The target was a KfrB domain-containing protein from Pseudomonas, and the sequence used may represent just one domain of it. The site lay mainly on its strands and the loops around them.

Target sequence: MKGYLPSVLMKPERSLKICVLNGSRQIEMVIDGQWVCLEVKPEAGLPRGIYQLADAKDPTQTRESAAYSSAIVHVNDRHVWQFSDDGIVKHARSLFKGEPKVGQPYDVSYEGGRGIAVDVPQQERAKHRVHTPESGLSLGR

The starting binder, a helical minibinder of 87 residues: MKITKEDKEEIKLLVKLYKEDKEEFKKYFKSQKDPKYEEFEKYYDKYEKNPDFGSYSEDELENMLIIFRHFMDKFLNYKAKKELKNQ

In silico complex, binder last:
């Protein structure tokens, strides 16, 4: 294919991406300019797709207040990645008191770029709420 | 997931790109020992025997698109890096 620009998805050395397909997820890293599969894990209920963690936003860099409520994409000893409405966000691992689980939703908040400690998953917090009459009419997607 | 018309055109393009560099593609991924490369070849062989999109479920098309993207993206990034080294 002449003129095709094939480097659109290459990222800096040691960048991460997750490929979720066929019931598993591949964790890949850029090593010597190539995507190398480091490990394969169960999909953990994540949607099928290719998730570029190198593109994750860091909420601490904007000094803005922000709130996130989606599922966790990946966890390592330094960071927790989470889906958001406009991509993937990266949190410091130290923000989480427990062991965050891939595939589970968490409520994560920032006030002026400073993250608020996260204790429990969203579902555990929701168990303690009185059922509100407002229906969030989700169309199921 | 709903597979769009654009997604189907992408599947066709990914197959075309694979066929244009098939020997180098296979050599690269065998050397990488990628654990899902056999799945790529299975989906490719299935599509080549029957390139009629109407014969596949939405789940099959989504799997096909994701696995074709996964491997082609890796190959094209490798090729781009190789070309930069050769300049």
């Amino acid at each position: 294919m002449k003129g095709y620009l094939p480097s659109v998805l290459m990222k800096p050395e040691r960048s991460l991406k997750i490929c979720v397909l066929n019931g598993s997820r591949q964790i890949e890293m850029v090593i010597d300019g190539q995507w190398v599969c480091l490990e394969v894990k169960p999909e953990a209920g994540l949607p099928r797709g290719i998730y570029q963690l190198a593109d994750a936003k860091d909420p601490t860099q904007t000094r803005e207040s922000a709130a996130y409520s989606s599922a966790i994409v990946h966890v390592n000893d330094r960071h927790v990645w989470q889906f958001s409405d406009d991509g993937i966000v990266k949190h410091a691992r130290s923000l989480f008191k427990g062991e965050p689980k891939v595939g589970q939703p968490y409520d994560v908040s920032y006030e002026g770029g400073r993250g608020i400690a996260v204790d429990v998953p969203q579902q555990e917090r929701a168990k303690h709420r009185v059922h509100t009459p407002e229906s969030g009419l989700s169309l199921g997607r | 997931m709903k597979i769009t018309k654009e997604d189907k055109e992408e599947i066709k393009l990914l197959v075309k790109l694979y066929k244009e560099d098939k020997e180098e593609f296979k050599k690269y991924f065998k050397s990488q020992k990628d654990p899902k490369y056999e799945e790529f070849e299975k989906y490719y062989d299935k599509y080549e025997k029957n390139p009629d999109f109407g014969s596949y479920s939405e789940d099959e098309l989504e799997n096909m698109l994701i696995i074709f993207r996964h491997f082609m993206d890796k190959f094209l990034n490798y090729k781009a890096k190789k070309e930069l080294k050769n300049q």

All structures and outcomes here were computed, not measured in an assay. Each candidate added mutations to the running best and was compared with it. The starting design, which could not be placed on the target with confidence, held that role first.

K16M+L17I+P35L was predicted to impair binding. It changed two neighbors in the binder's first helix and replaced a rigid loop proline. Neither design had a reliable position on the target, so contacts could not explain the decline.

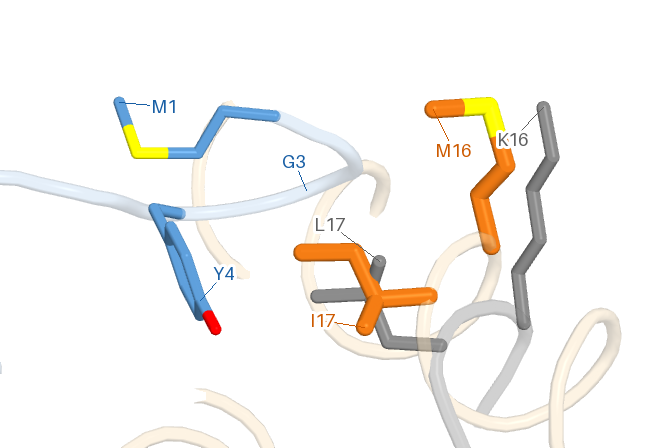
L17I and K16M near target Met1, Gly3 and Tyr4, with old side chains gray, new ones orange and target residues blue. These views use one predicted model apiece and draw its polar contacts as dashes; only those that persist from model to model count as bonds in the text.

L17I+N63D was predicted to improve binding and became the running best. The binder now settled into a defined position. Ile17 rested against target Met1, while Asp63, in the fourth helix, lay against target Leu21 and formed a salt bridge with target Arg48. Turning a neutral amide into a carboxylate beside an arginine plausibly helped, although neither mutation was tested alone.

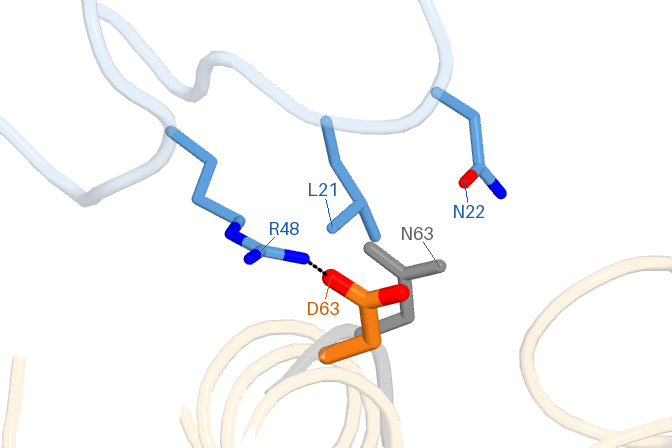
N63D with target Leu21, Asn22 and Arg48.

With D34N+K36T, the complex was predicted to be greatly destabilized, and no dependable binding mode remained. In the binder's loop, Asp34 had hydrogen-bonded to target Gln26. Lys36 had lain along target Cys19 and Gln26, hydrogen-bonding to Ser24 and the Leu21 backbone. Threonine is probably too short to do the same, and removing a negative charge near target Glu28 did not rescue the pair.

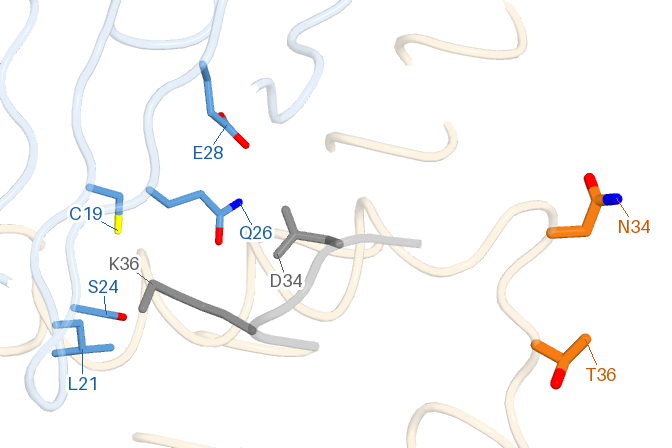
K36T and D34N, overlaid on the earlier design's pose, with target Cys19, Leu21, Ser24, Gln26 and Glu28.

K74T alone was predicted to impair binding severely. Lys74, in the fourth helix, had laid its chain against target Trp35 and Glu28 and formed a salt bridge with the latter. Short, uncharged threonine offers neither the reach nor the charge, which likely explains why the binder's placement became uncertain.

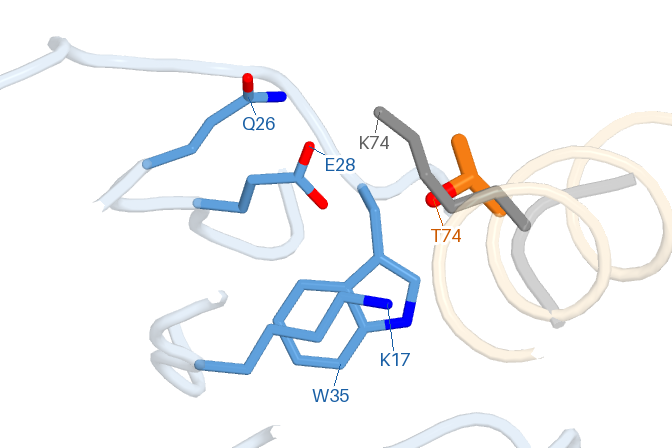
K74T with target Lys17, Gln26, Glu28 and Trp35.

A large predicted loss of binding followed E39T+I66F+H70Q, again leaving no reliable placement. Glu39, in the third helix, had hydrogen-bonded to target Asn22. In the fourth helix, Ile66 had nestled against target Leu21, Arg48 and Gly49, and His70 against target Cys19. A bulky phenylalanine may have crowded that patch, but any of the three mutations could have been responsible.

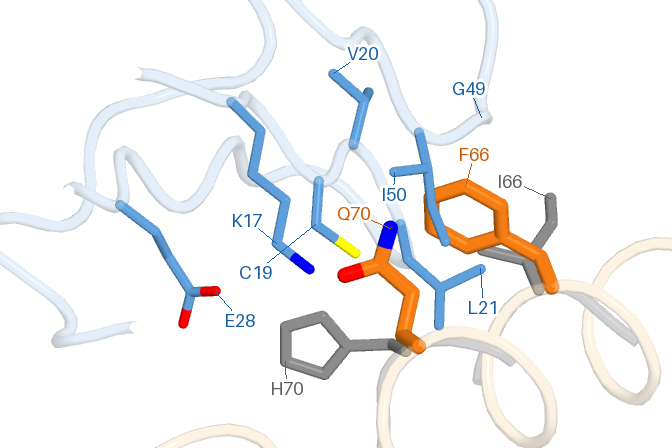
I66F and H70Q, overlaid on the earlier design's pose, with target Lys17, Cys19, Val20, Leu21, Glu28, Gly49 and Ile50.

K81V left predicted binding about the same and was not kept. Late in the fourth helix, Lys81 had touched target Gly33 and held target Asp32 through a salt bridge and a backbone hydrogen bond. Valine leaned on target Met10 instead, and binder Asn77 gained contact with target Trp35. Either the new packing compensated or this salt bridge had contributed little.

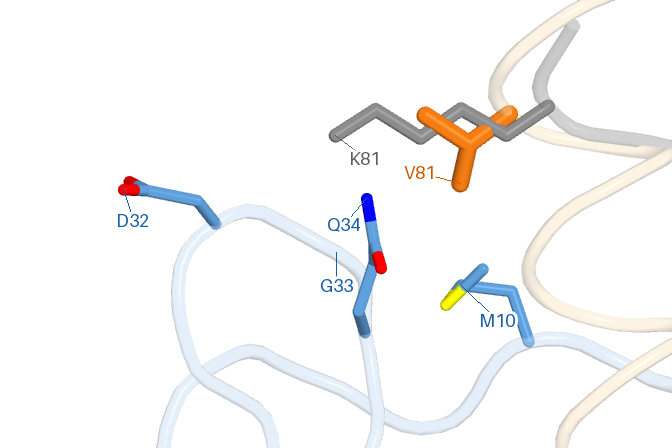
K81V with target Met10, Asp32, Gly33 and Gln34.

E10F+E62D was predicted to destabilize the complex sharply, and the binder lost its defined position. Glu10, in the first helix, had made no consistent contact, whereas Glu62, in the fourth, had lain against target Arg48 in a salt bridge. Aspartate keeps the charge but is one carbon shorter, so lost reach is a plausible cause. The new phenylalanine could also have contributed.

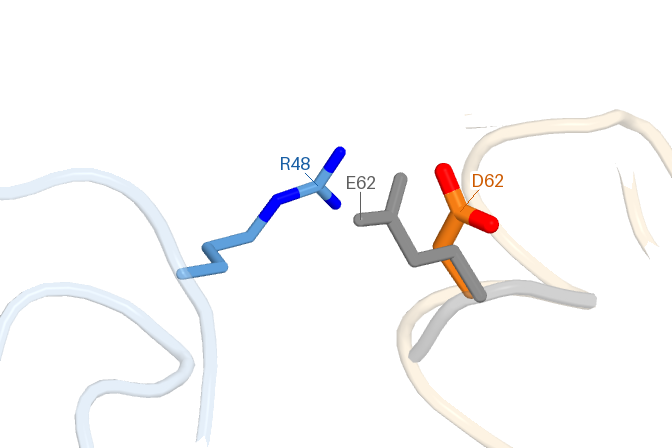
E62D with target Arg48.

For H70R+D73S, predicted binding was also greatly impaired, with no trustworthy placement. Binder His70 had rested on target Cys19, while Asp73, one turn along the helix, had no stable partner. Long, positive arginine may fit poorly where the compact ring sat, though the serine also removed a negative charge near target Lys17.

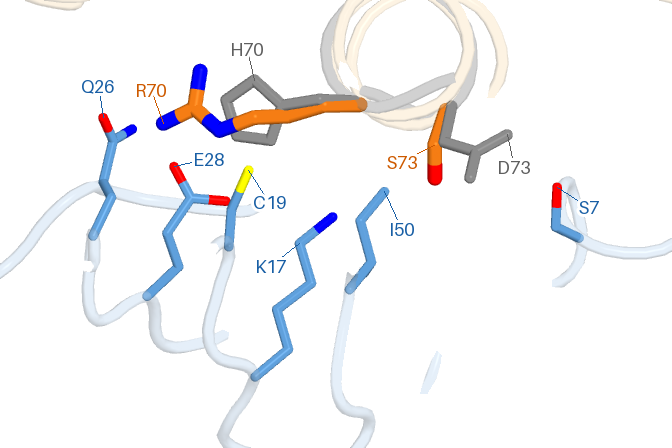
D73S and H70R, overlaid on the earlier design's pose, with target Ser7, Lys17, Cys19, Gln26, Glu28 and Ile50.

D73E was predicted to stabilize the complex and was carried forward. Where aspartate had made no lasting contact, glutamate formed a salt bridge with target Lys17, hydrogen-bonded to Gln52 and packed against Leu9, Lys17 and Trp35. Binder His70 also gained contact with target Glu28. One extra carbon apparently brought the same charge within reach of partners.

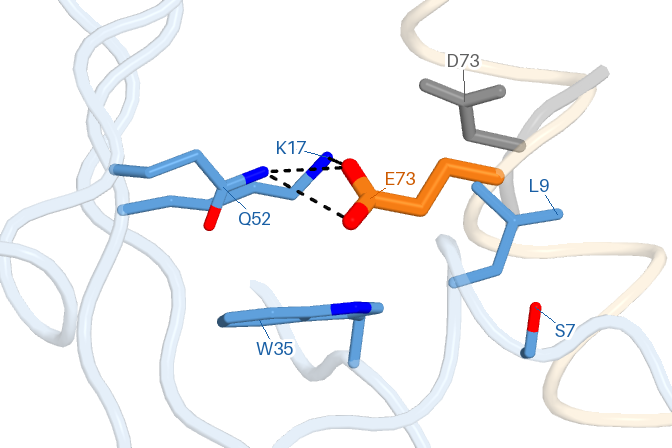
D73E with target Ser7, Leu9, Lys17, Trp35 and Gln52.

D34E+E39L was predicted to improve binding greatly, making it the running best. Binder Glu34 behaved much like the aspartate, hydrogen-bonding to target Gln26 while remaining near the like-charged Glu28. Leu39 gave up a hydrogen bond to target Asn22 but packed against both Asn22 and Leu21, and binder Lys81 gained contact with target Gln34. Covering the target's leucine with a nonpolar side chain is an appealing explanation, though the two mutations were not separated.

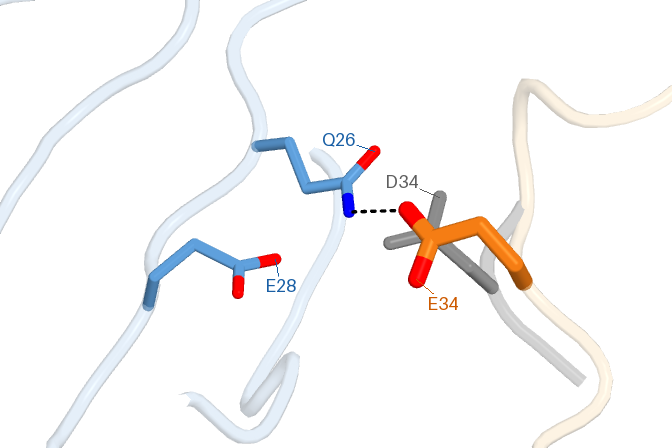
D34E with target Gln26 and Glu28.

D63Q+A80R brought a steep predicted loss of stability to the complex. Binder Gln63 still touched target Arg48, but without the salt bridge or the Leu21 contact. Arg80, unlike the alanine before it, reached the target but only grazed Val8 and Met10. Binder Glu34 also lost its hydrogen bond to target Gln26, and binder Asp59 its packing and backbone hydrogen bond with Arg48. Together with the earlier asparagine, this suggested that an amide is a poor substitute for an acid at position 63.

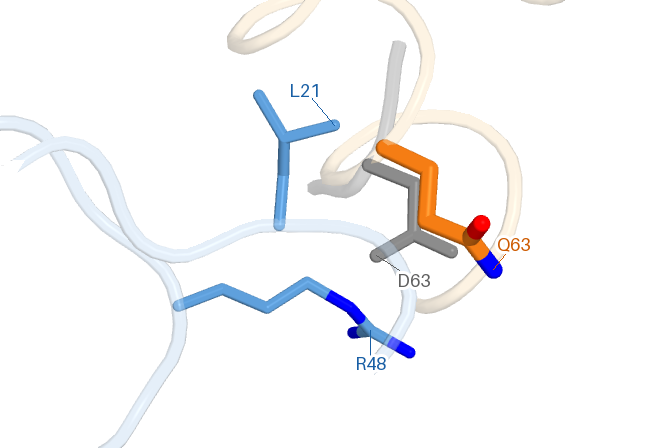
D63Q with target Leu21 and Arg48.

Y37L+N77A+K81V was predicted to improve binding, and all three mutations were kept. Position 37, in the third helix, had no persistent target contact before or after. Binder Asn77 had leaned on target Met10, whereas Ala77 only brushed Gly33 and Trp35. Val81 traded the lysine's contacts with target Asp32 and Gln34 for packing on Gly33. These contacts did not explain the gain, and K81V alone had made little difference earlier.

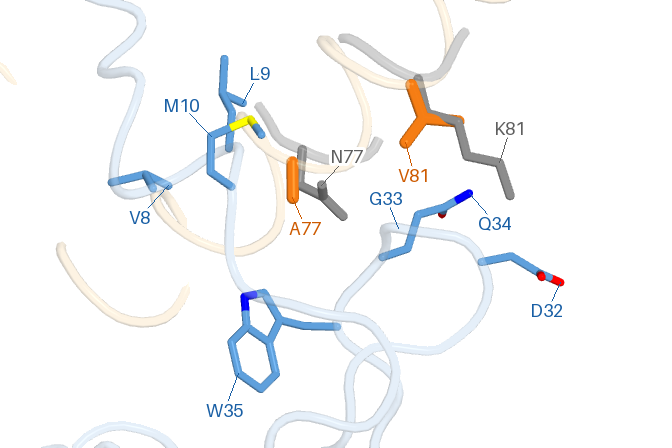
K81V and N77A with target Val8, Leu9, Met10, Asp32, Gly33, Gln34 and Trp35.

D7E+K74M was predicted to destabilize the complex. Binder Met74 stayed against target Trp35 but lost the packing and salt bridge with Glu28. New contacts did not make up the difference: first-helix Glu7 paired with target Arg141, binder Glu10 hydrogen-bonded to target Tyr4, and binder His70 touched target Glu28. Since threonine had also fared badly at position 74, the lysine's charge probably mattered as well as its length.

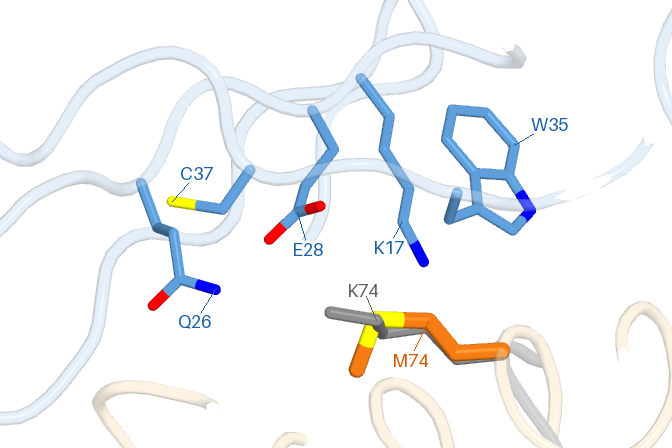
K74M with target Lys17, Gln26, Glu28, Trp35 and Cys37.

Predicted binding hardly changed with D59E+E83L, and the running best stood. Early in the fourth helix, Asp59 had engaged target Arg48 through packing, a salt bridge and a backbone hydrogen bond, while Glu59 barely reached it. Position 83 stayed clear of the target. Binder Glu62 and Asp63 may have been enough to hold the arginine.

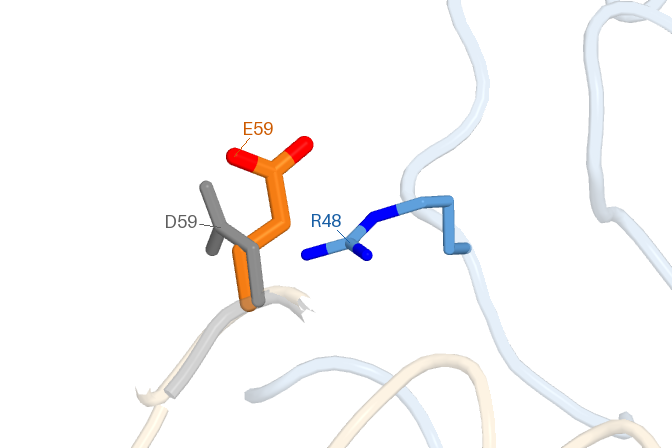
D59E with target Arg48.

M1F+E73A+V81I had no clear effect on predicted binding and was set aside. Binder Phe1 lost the methionine's faint contacts near the target's C-terminus, and Ile81 sat on target Gly33 as valine had. Binder Ala73 touched target Val8 but gave up Lys17, Trp35 and Gln52. New hydrogen bonds from binder Glu10 and Arg69 to target Ser7 may have compensated. Glu73 was thus helpful earlier but dispensable in this combination.

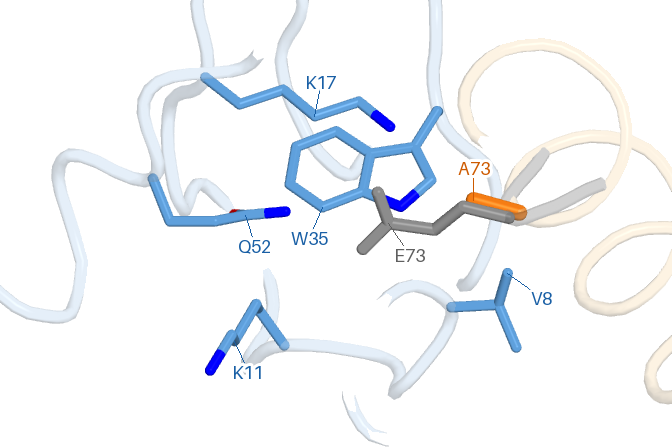
E73A with target Val8, Lys11, Lys17, Trp35 and Gln52.

D21N+A77L was predicted to leave the complex about as stable and was not adopted. Binder loop position 21 stayed away from the target. Leu77 packed against target Met10, Gly33, Gln34 and Trp35, far more than alanine had. Binder Leu76, Val81 and Glu10 also gained contacts, with target Leu9, Met10 and Tyr4 respectively. The added contact brought no evident benefit.

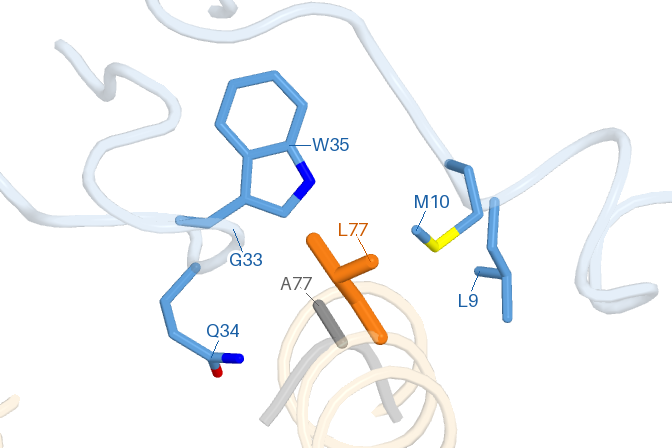
A77L with target Leu9, Met10, Gly33, Gln34 and Trp35.

D21N+V81A left predicted binding essentially unchanged, so it was not kept. Binder Asn21 again had no regular partner, and Ala81 only skimmed target Asp32, Gly33 and Gln34, where valine had rested on Gly33. Position 81 appeared tolerant of quite different side chains.

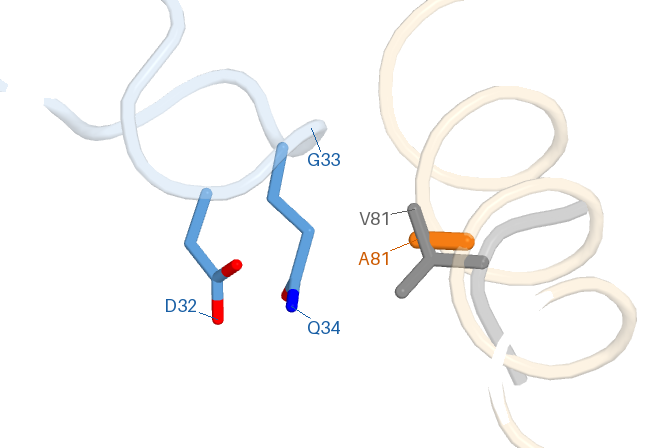
V81A with target Asp32, Gly33 and Gln34.

The best design overall carried L17I+D34E+Y37L+E39L+N63D+D73E+N77A+K81V. It had a confidently modelled interface and was predicted to bind far better than the start.

Its sequence: MKITKEDKEEIKLLVKIYKEDKEEFKKYFKSQKEPKLELFEKYYDKYEKNPDFGSYSEDELEDMLIIFRHFMEKFLAYKAVKELKNQ

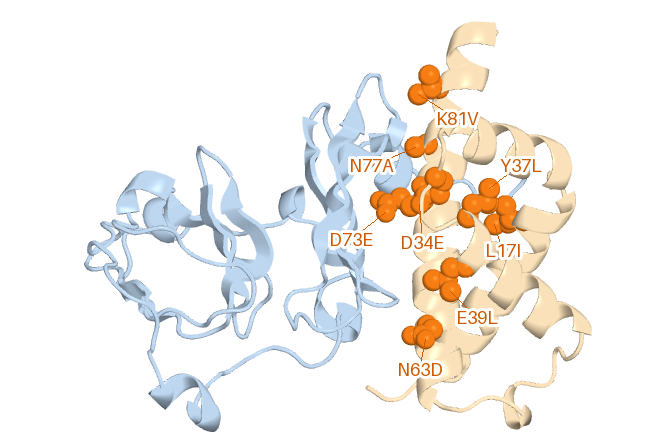
The whole final complex, with the target pale blue, the binder pale orange and side chains that differ from the start as orange spheres.

The predictions favored a fourth helix that matched the target's charges. Binder Glu62 and Asp63 met target Arg48, with Asp59 a more expendable partner. Binder Lys74 paired with target Glu28 while lying on Trp35, the position most directly shown to be sensitive. At binder position 73, glutamate reached target Lys17 and was preferred to aspartate, although alanine was tolerated alongside other mutations.

The favored packing placed binder Leu39, Ile66 and Ile67 around target Leu21, with binder His70 on target Cys19. In the binder's loop, a long lysine at 36 reached target Ser24, and an acid at 34 hydrogen-bonded to target Gln26. Support for these choices came from combined mutations or modelled contacts, so their individual contributions remained uncertain.

The predictions argued against removing the charge at binder positions 63 or 74 and, more tentatively, against shortening 36 or 62, enlarging 66 or replacing His70. They offered no clear reward for extra bulk at 77 or 81. This target appeared to favor charges long enough to reach their partners, arranged around a closely fitted nonpolar patch.